The target is a lipocalin-like domain-containing protein.

Target sequence: MKKTLFILTFLAFVQCRESRKVDPEPLPEIASIAGKWRVIAYSRASGDSLITDTVTTENAAFYVFRYDGVLVNENGYRPCCLPQNYFLNENFFEAKPLKPVESDPACQYVYCGGCPEMTLTTPTADNLLMETCKGTYTSLVREK

Starting nanobody, numbered sequentially along the chain: EVQLVESGGGLVQAGGSLRLSCVASGIFSPNAPRAWYRQPPGNERDWVATIAGSSTAYADSVKGRFTVSRDNAKNTLYLQMNSLEPEDTATYYCWDIFMAIWGQGTLVTVSS

This is the structural model for those sequences.
């Protein structure tokens, strides 16, 4: 009898938690990229050709564009060496956080060279191409 | 294919030591900053240590017990873990900060 009552209480608690986790609608300027993305490949220019190394699903990193356009890693921190602002399909976007965000503690003492621009293109609704240095690319797919 | 492959995990008694290795292959820069993370059972992946150039940084929970190091000629990252506690039980992951890629993980179990 007491165990059955405890189970029902637990289910009600889980239901309440899920209703509290709904994020606002994404800002219109970045709605096409909002959500979670899985890295599938890295590419770099080498002479006249493009060298591509694929990433297996089990090794994949994830990036999240929040509803406010802030780029975070899967732990909700800002990743090392990625700029706060970017071009999305040639349109500049300045990501101003609407909720708190911290830098990843792993970034201590990391020097990130001089690649200040991030350019994002969306060849399809579920594909993202990120260029962070000229000739250096990250290919991502939307994680569902 | 880019890969990070961790090894050296296992079962160890509290107070014991283990040394983890992570070998990088593919288009990695040998001097790229690297990190160790760990994921305790049923929990999120937590940062453990970073090595960037000659500098190292550690999470407070492991300072003085863990040492991160690297051998750039072998493209290998190390984590020396001393004075292990049951709370150190986790899957340990290697991370390349520039490439943003995970290894497959190696399990460390510390028994009391």
């Amino acid at each position: 009898m007491k165990k059955t009552l405890f189970i029902l209480t637990f289910l009600a608690f889980v239901q309440c938690r899920e209703s509290r986790k709904v994020d606002p609608e994404p800002l219109p300027e970045i709605a096409s990229i909002a959500g979670k993305w899985r890295v599938i490949a890295y590419s770099r220019a080498s002479g006249d050709s493009l060298i591509t190394d694929t990433v297996t699903t089990e090794n994949a990193a994830f990036y999240v564009f929040r509803y406010d356009g802030v780029l975070v890693n899967e732990n909700g921190y800002r990743p090392c060496c990625l700029p706060q602002n970017y071009f999305l399909n040639e349109n500049f976007f300045e990501a101003k956080p609407l909720k708190p965000v911290e830098s990843d503690p792993a970034c201590q003492y990391v020097y990130c060279g001089g690649c200040p621009e991030m350019t994002l293109t969306t060849p399809t609704a579920d594909n993202l191409l990120m260029e962070t240095c000229k000739g250096t690319y990250t290919s991502l797919v939307r994680e569902k | 294919e880019v890969q990070l492959v961790e090894s050296g995990g296992g079962l160890v008694q509290a107070g014991g030591s283990l040394r983890l290795s992570c070998v990088a292959s593919g288009i990695f820069s040998p001097n790229a900053p690297r990190a160790w993370y760990r994921q305790p059972p049923g929990n999120e992946r937590d940062w453990v240590a970073t090595i960037a150039g000659s500098s190292t940084a550690y999470a407070d929970s492991v300072k003085g017990r863990f040492t991160v190091s690297r051998d750039n000629a072998k493209n290998t990252l190390y984590l020396q873990m001393n004075s292990l506690e049951p709370e150190d039980t986790a899957t340990y992951y290697c991370w390349d900060i520039f490439m943003a890629i995970w290894g497959q993980g190696t399990l460390v179990t510390v028994s009391s």

All structures and changes in binding described here are computed predictions, and none has been confirmed by measurement.

Step 1. The nanobody's A57, in CDR2, rests against target Q108 and Y109, while its I97, in CDR3, meets target C80 and V110. What net effect on binding is predicted for A57F/I97V?

Result: A large predicted loss, so the starting sequence remains the working design. The variant cannot be placed reliably on the target. The added ring may crowd its neighbours, or the shorter valine may leave a gap, but the pair does not separate these effects.

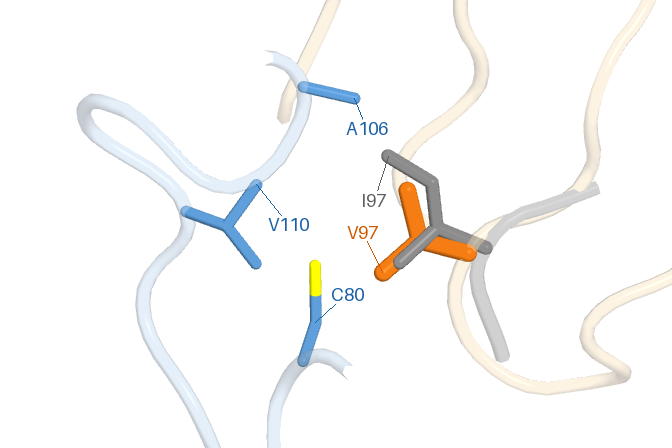
I97V beside target C80, A106 and V110, with the old side chain gray, the new one orange and target residues blue. Here and below, any dashes link polar atoms that lie close in one sampled model; a bond that most other predictions lack is treated as absent in the text.

Step 2. F98, in CDR3, lies against target C81. Is predicted binding enhanced by F98V?

Result: No, it is greatly diminished, and the mutation is dropped. No dependable bound structure emerges. Valine is also hydrophobic, but it probably cannot cover the surface that the aromatic ring reaches.

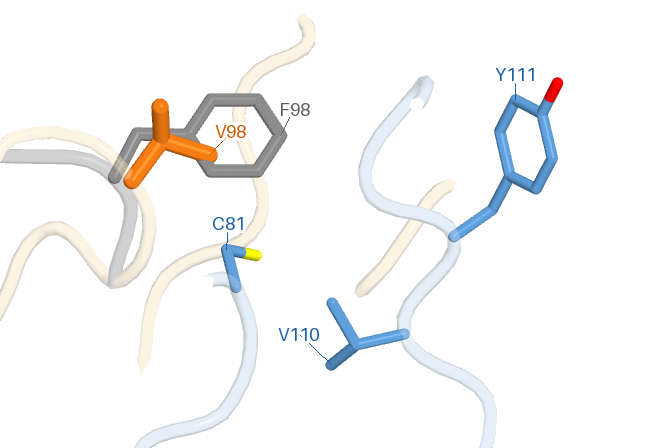
F98V with target C81, V110 and Y111.

Step 3. S55, in CDR2, touches target Y109, and A100, in CDR3, makes a backbone hydrogen bond to target Y42. Is predicted binding increased, decreased or unchanged by S55I/A100F?

Result: Sharply decreased, and neither mutation is kept. The model leaves the binding position uncertain. Both mutations add bulk where a small residue sat, so crowding at either site is plausible.

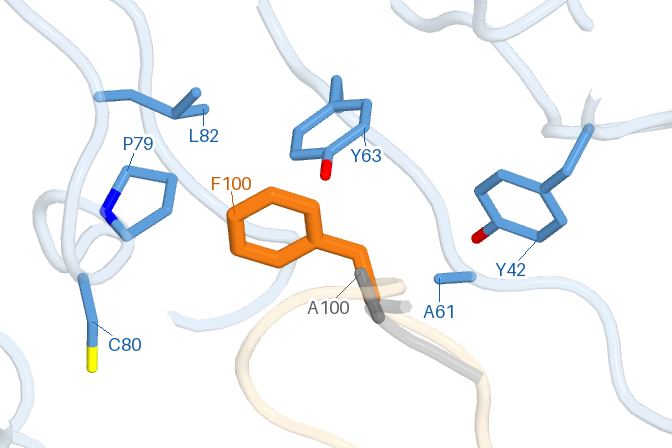
A100F among target residues including Y42, A61 and Y63.

Step 4. A52, in CDR2, sits against target Y109 and V110. What is the expected net effect of giving the working design A52F?

Result: A large loss in predicted binding, so alanine stays. There is no trustworthy complex to inspect, but a space that suits a methyl group is probably too tight for a phenyl ring.

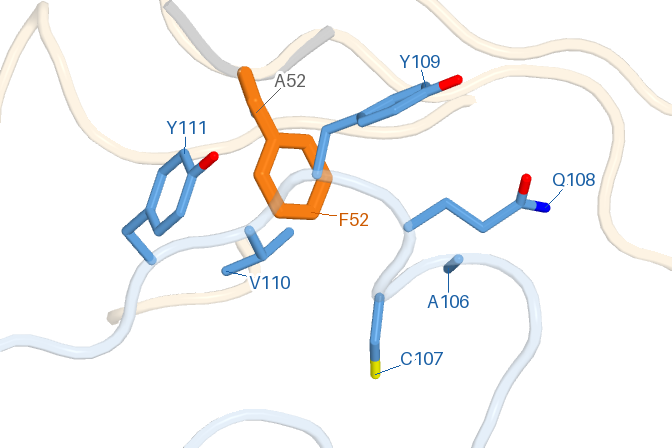
A52F laid onto the earlier design's pose, near target A106, Y109 and V110.

Step 5. F28, in CDR1, makes no consistent contact with the target, while the nanobody's S55 touches target Y109. Does F28L/S55N enhance modelled binding?

Result: No, it is essentially unaltered, and the pair is not adopted. L28 likewise has no regular partner, and N55 still meets target Y109. Keeping one position hydrophobic and the other polar apparently disturbs little.

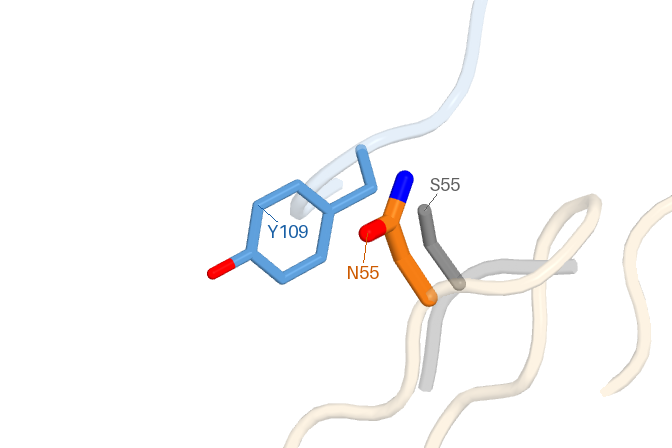
S55N next to target Y109.

Step 6. With the nanobody's S55 still beside target Y109, would you classify predicted binding after S55N alone as increased, decreased or unchanged?

Result: About unchanged, so the working design keeps serine. Asparagine touches the same tyrosine, and either small polar residue seems adequate. Comparison with step 5 suggests that F28L also has little effect.

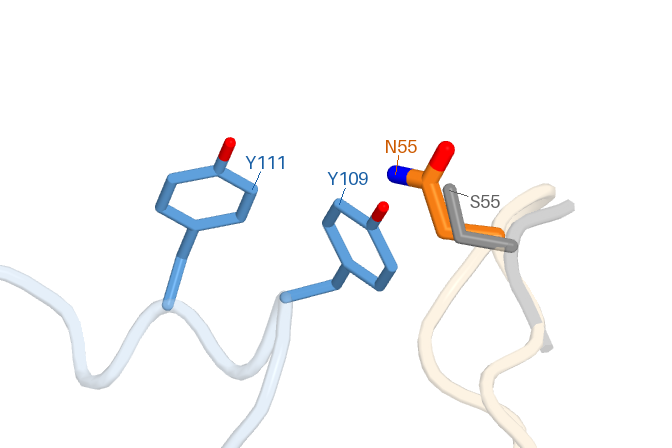
S55N with target Y109 and Y111.

Step 7. In CDR3, A100 hydrogen-bonds through its backbone to target Y42. What net change in binding is computed for A100P?

Result: A predicted gain, and this variant becomes the working design. P100 keeps the hydrogen bond and also nestles against target Y42, A61 and Y63. Elsewhere, nanobody R45 loses a backbone hydrogen bond to target N75, and nanobody A52 loses contact with target Y109. Proline's compact ring may supply useful nonpolar surface while holding the loop in a shape that fits.

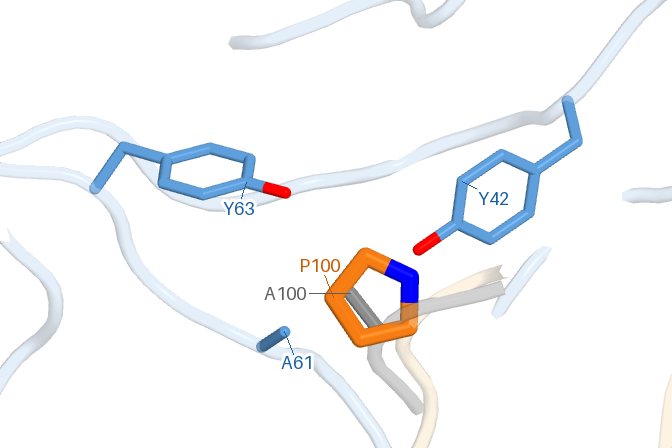
A100P with target Y42, A61 and Y63.

Step 8. T50, in CDR2, touches target A106 and hydrogen-bonds to its backbone. The nanobody's P100 contacts target Y42, A61 and Y63. Is binding expected to be enhanced by T50I/P100V?

Result: No, it is predicted to be much diminished, and both mutations are discarded. No reliable binding arrangement is found. Isoleucine lacks threonine's hydrogen-bonding hydroxyl, and valine lacks proline's backbone constraint, so either could be responsible.

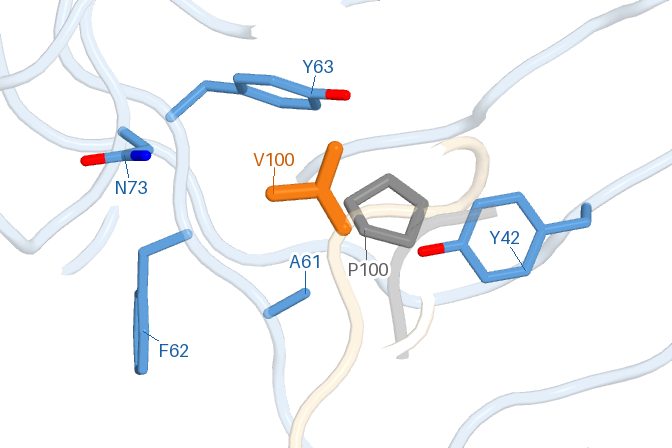
P100V among target residues including Y42, A61 and Y63.

Step 9. I101, in CDR3, leans on target V55 and N59. Does I101K leave computed binding increased, decreased or unchanged?

Result: Strongly decreased, so isoleucine is retained. The variant's contacts cannot be assigned with confidence. A likely cost is placing lysine's charge against a nonpolar valine, where it would give up contact with water.

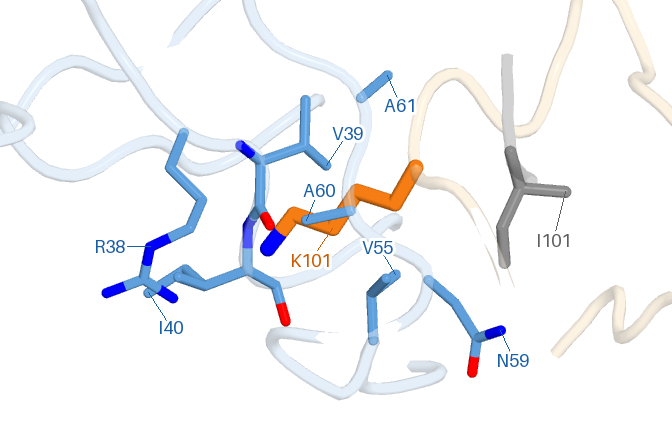
I101K superimposed on the earlier design's pose, near target V55, N59 and A61.

Step 10. The nanobody's S55 touches target Y109, and its M99, in CDR3, lies against target Y42. What is the predicted net effect of S55N/M99F?

Result: A gain in predicted binding, and both mutations join A100P in the working design. N55 still meets target Y109, while F99 contacts target Y42 and T136. Nanobody I27 gains contact with target Y42, and nanobody R45 forms a salt bridge with target E74. Meanwhile, nanobody P100 loses target A61 and Y63, and nanobody I101 loses target N59. Because S55N alone made little difference in step 6, M99F is the likelier contributor, perhaps through aromatic packing, though it is not tested alone.

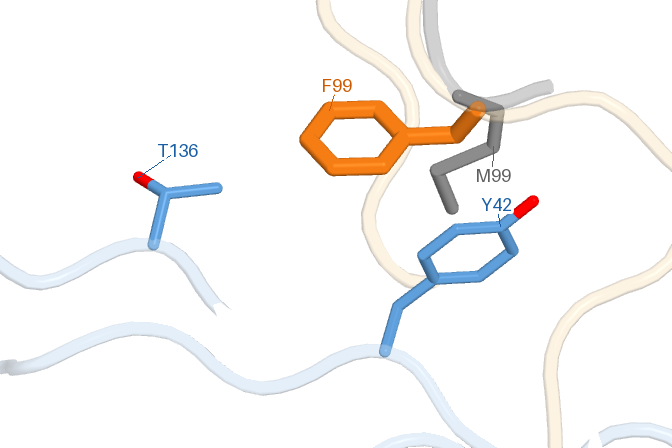
M99F with target Y42 and T136.

Step 11. The nanobody's I101 now rests only on target V55. Does I101K enhance predicted binding in this setting?

Result: No, it is again greatly diminished, and isoleucine stays. The model cannot settle on a bound arrangement. The same outcome in two backgrounds supports the inference that this site favors a nonpolar side chain.

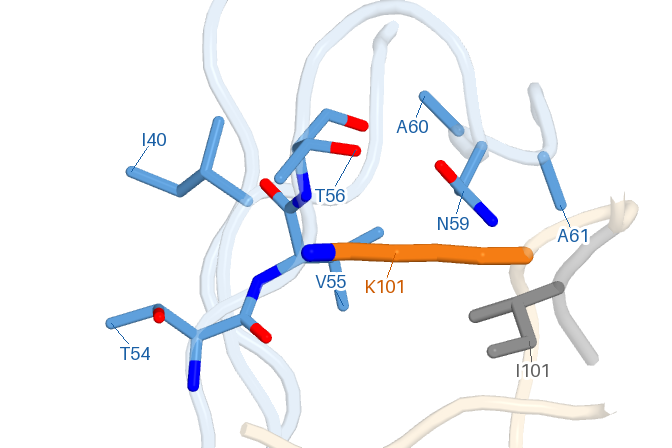
I101K laid onto the earlier design's pose, near target V55, T56 and N59.

Step 12. The nanobody's F99 touches target Y42 and T136. How would you classify modelled binding after F99Y: increased, decreased or unchanged?

Result: Essentially unchanged, and phenylalanine is kept. Y99 contacts target Y42 but no longer T136. Nanobody R45 regains its backbone hydrogen bond to target N75, while nanobody I27 loses one to target D53. An aromatic ring against target Y42 may therefore matter more than reaching T136.

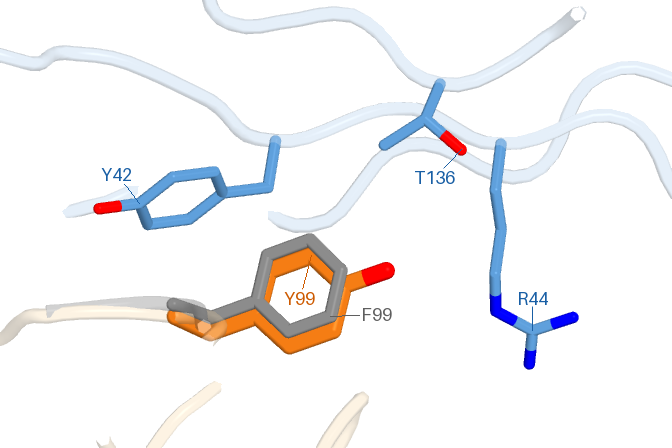
F99Y with target Y42, R44 and T136.

Step 13. I27, in CDR1, lies against target Y42 and R44 and makes a backbone hydrogen bond to target D53. The nanobody's F99 meets target Y42 and T136. What net effect is expected from I27D/F99A?

Result: A large loss in predicted binding, leaving the working design as it is. No convincing complex is obtained. Both mutations remove hydrophobic surface next to target Y42, a plausible cause, but their shares cannot be told apart here.

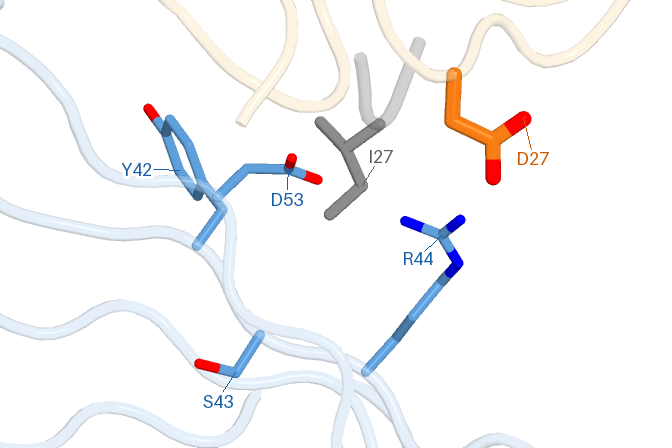
I27D superimposed on the earlier design's pose, with target Y42, S43, R44 and D53.

Step 14. The nanobody's F28 has no regular target partner, and its P100 makes a backbone hydrogen bond to target Y42. Is computed binding enhanced by F28L/P100A?

Result: No, it falls steeply, and the pair is set aside. The variant has no well-defined position on the target. Since F28L appeared harmless earlier and A100P helped, losing proline's constraint is the more probable cause.

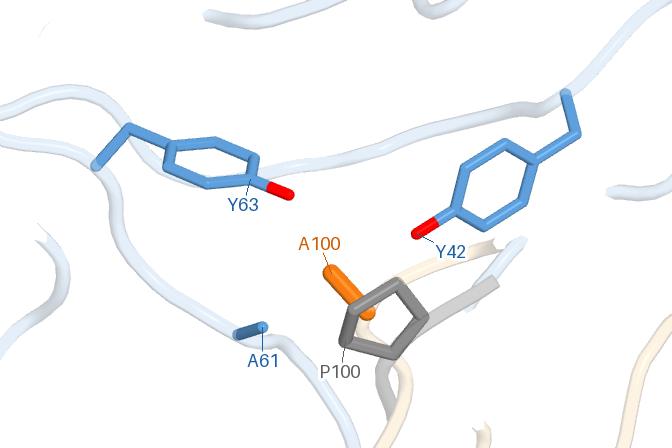
P100A with target Y42, A61 and Y63.

Step 15. The nanobody's I27 contacts target Y42, R44 and D53. Is predicted binding increased, decreased or unchanged by I27D alone?

Result: Greatly decreased, so isoleucine remains. D27 forms a salt bridge with target R44, but the former packing and the hydrogen bond to target D53 disappear. Nanobody F99 also loses target T136, while nanobody R45 regains its backbone hydrogen bond to target N75. The new charge pair apparently cannot repay the lost contacts, and the nearby negative charge of target D53 may add to the cost.

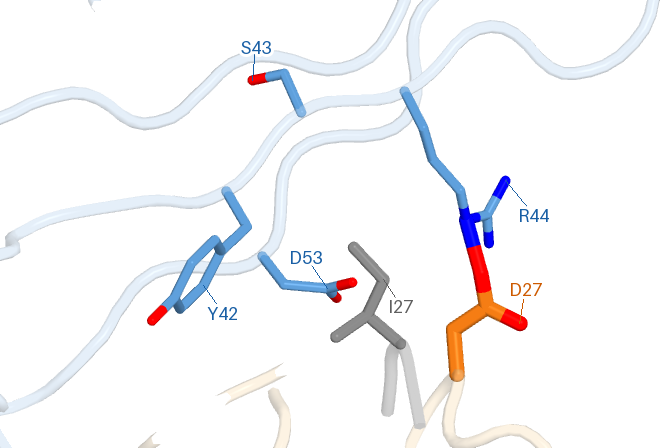
I27D with target Y42, S43, R44 and D53.

Step 16. G26, in CDR1, only grazes target D53. What net effect on binding is modelled for G26E?

Result: A large predicted loss, and glycine is retained. With no reliable bound structure, contacts do not explain the result. Glutamate might repel target D53, or the loop might need a backbone shape that glycine adopts more easily.

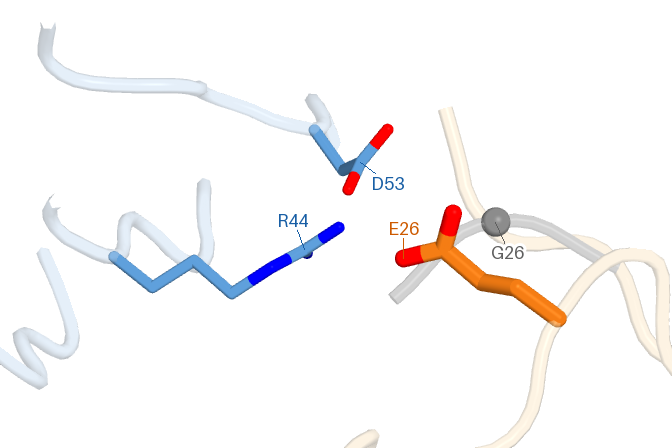
G26E laid onto the earlier design's pose, with target R44 and D53.

Step 17. The nanobody's A57 sits against target Q108 and Y109, and its P100 hydrogen-bonds through the backbone to target Y42. Is predicted binding enhanced by A57P/P100A?

Result: No, it is heavily diminished, and neither mutation is carried forward. The binding geometry is uncertain. Removing P100 reverses an earlier gain, and proline at 57 could distort CDR2, but its own effect is not isolated.

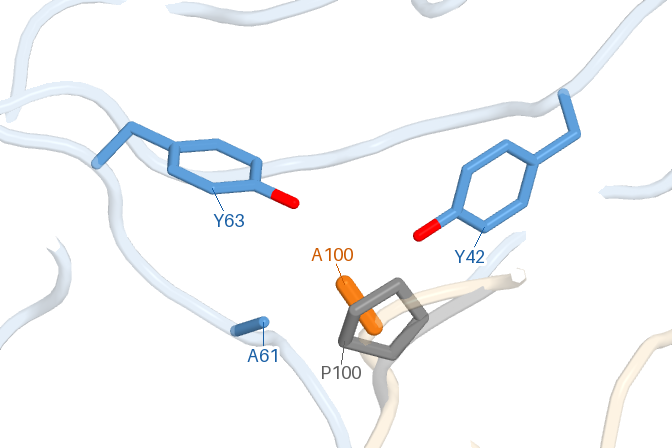
P100A beside target Y42, A61 and Y63.

The best design overall is the S55N/M99F/A100P variant from step 10. It has a confidently modelled interface and is predicted to bind far better than the starting nanobody.

Final sequence: EVQLVESGGGLVQAGGSLRLSCVASGIFSPNAPRAWYRQPPGNERDWVATIAGSNTAYADSVKGRFTVSRDNAKNTLYLQMNSLEPEDTATYYCWDIFFPIWGQGTLVTVSS

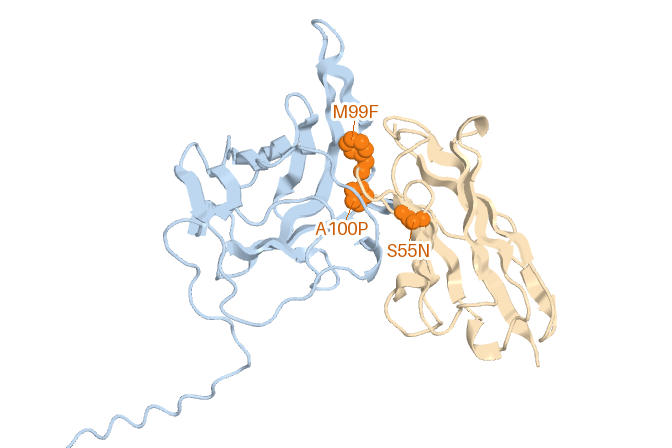
The whole final complex, with the target pale blue, the nanobody pale orange and the side chains that differ from the start as orange spheres.

The predictions favor a binder that surrounds target Y42 with nonpolar side chains: isoleucine at 27, an aromatic ring at 99, either phenylalanine or tyrosine, and proline at 100, whose backbone also makes a hydrogen bond. In the same CDR3 loop, they favor the large ring of F98 against target C81 and the hydrophobic I101 against target V55.

Along target A106 to V110, the predictions favor a small residue at nanobody position 52 and accept serine or asparagine at 55. Nanobody T50, A57 and I97 also contact this stretch and are prudent to keep, although each is changed only in a pair. Other nanobody residues support the modelled interface but are untested, including Y37 at target D104, R45 at E74, W47 at P105 and A106, and W102 at N59 and E74.

The predictions argue against bulk at nanobody position 52, a smaller side chain at 98, giving up proline at 100, negative charge at 26 or 27, and positive charge at 101. At position 27, they favor keeping the hydrophobic fit even over gaining a salt bridge.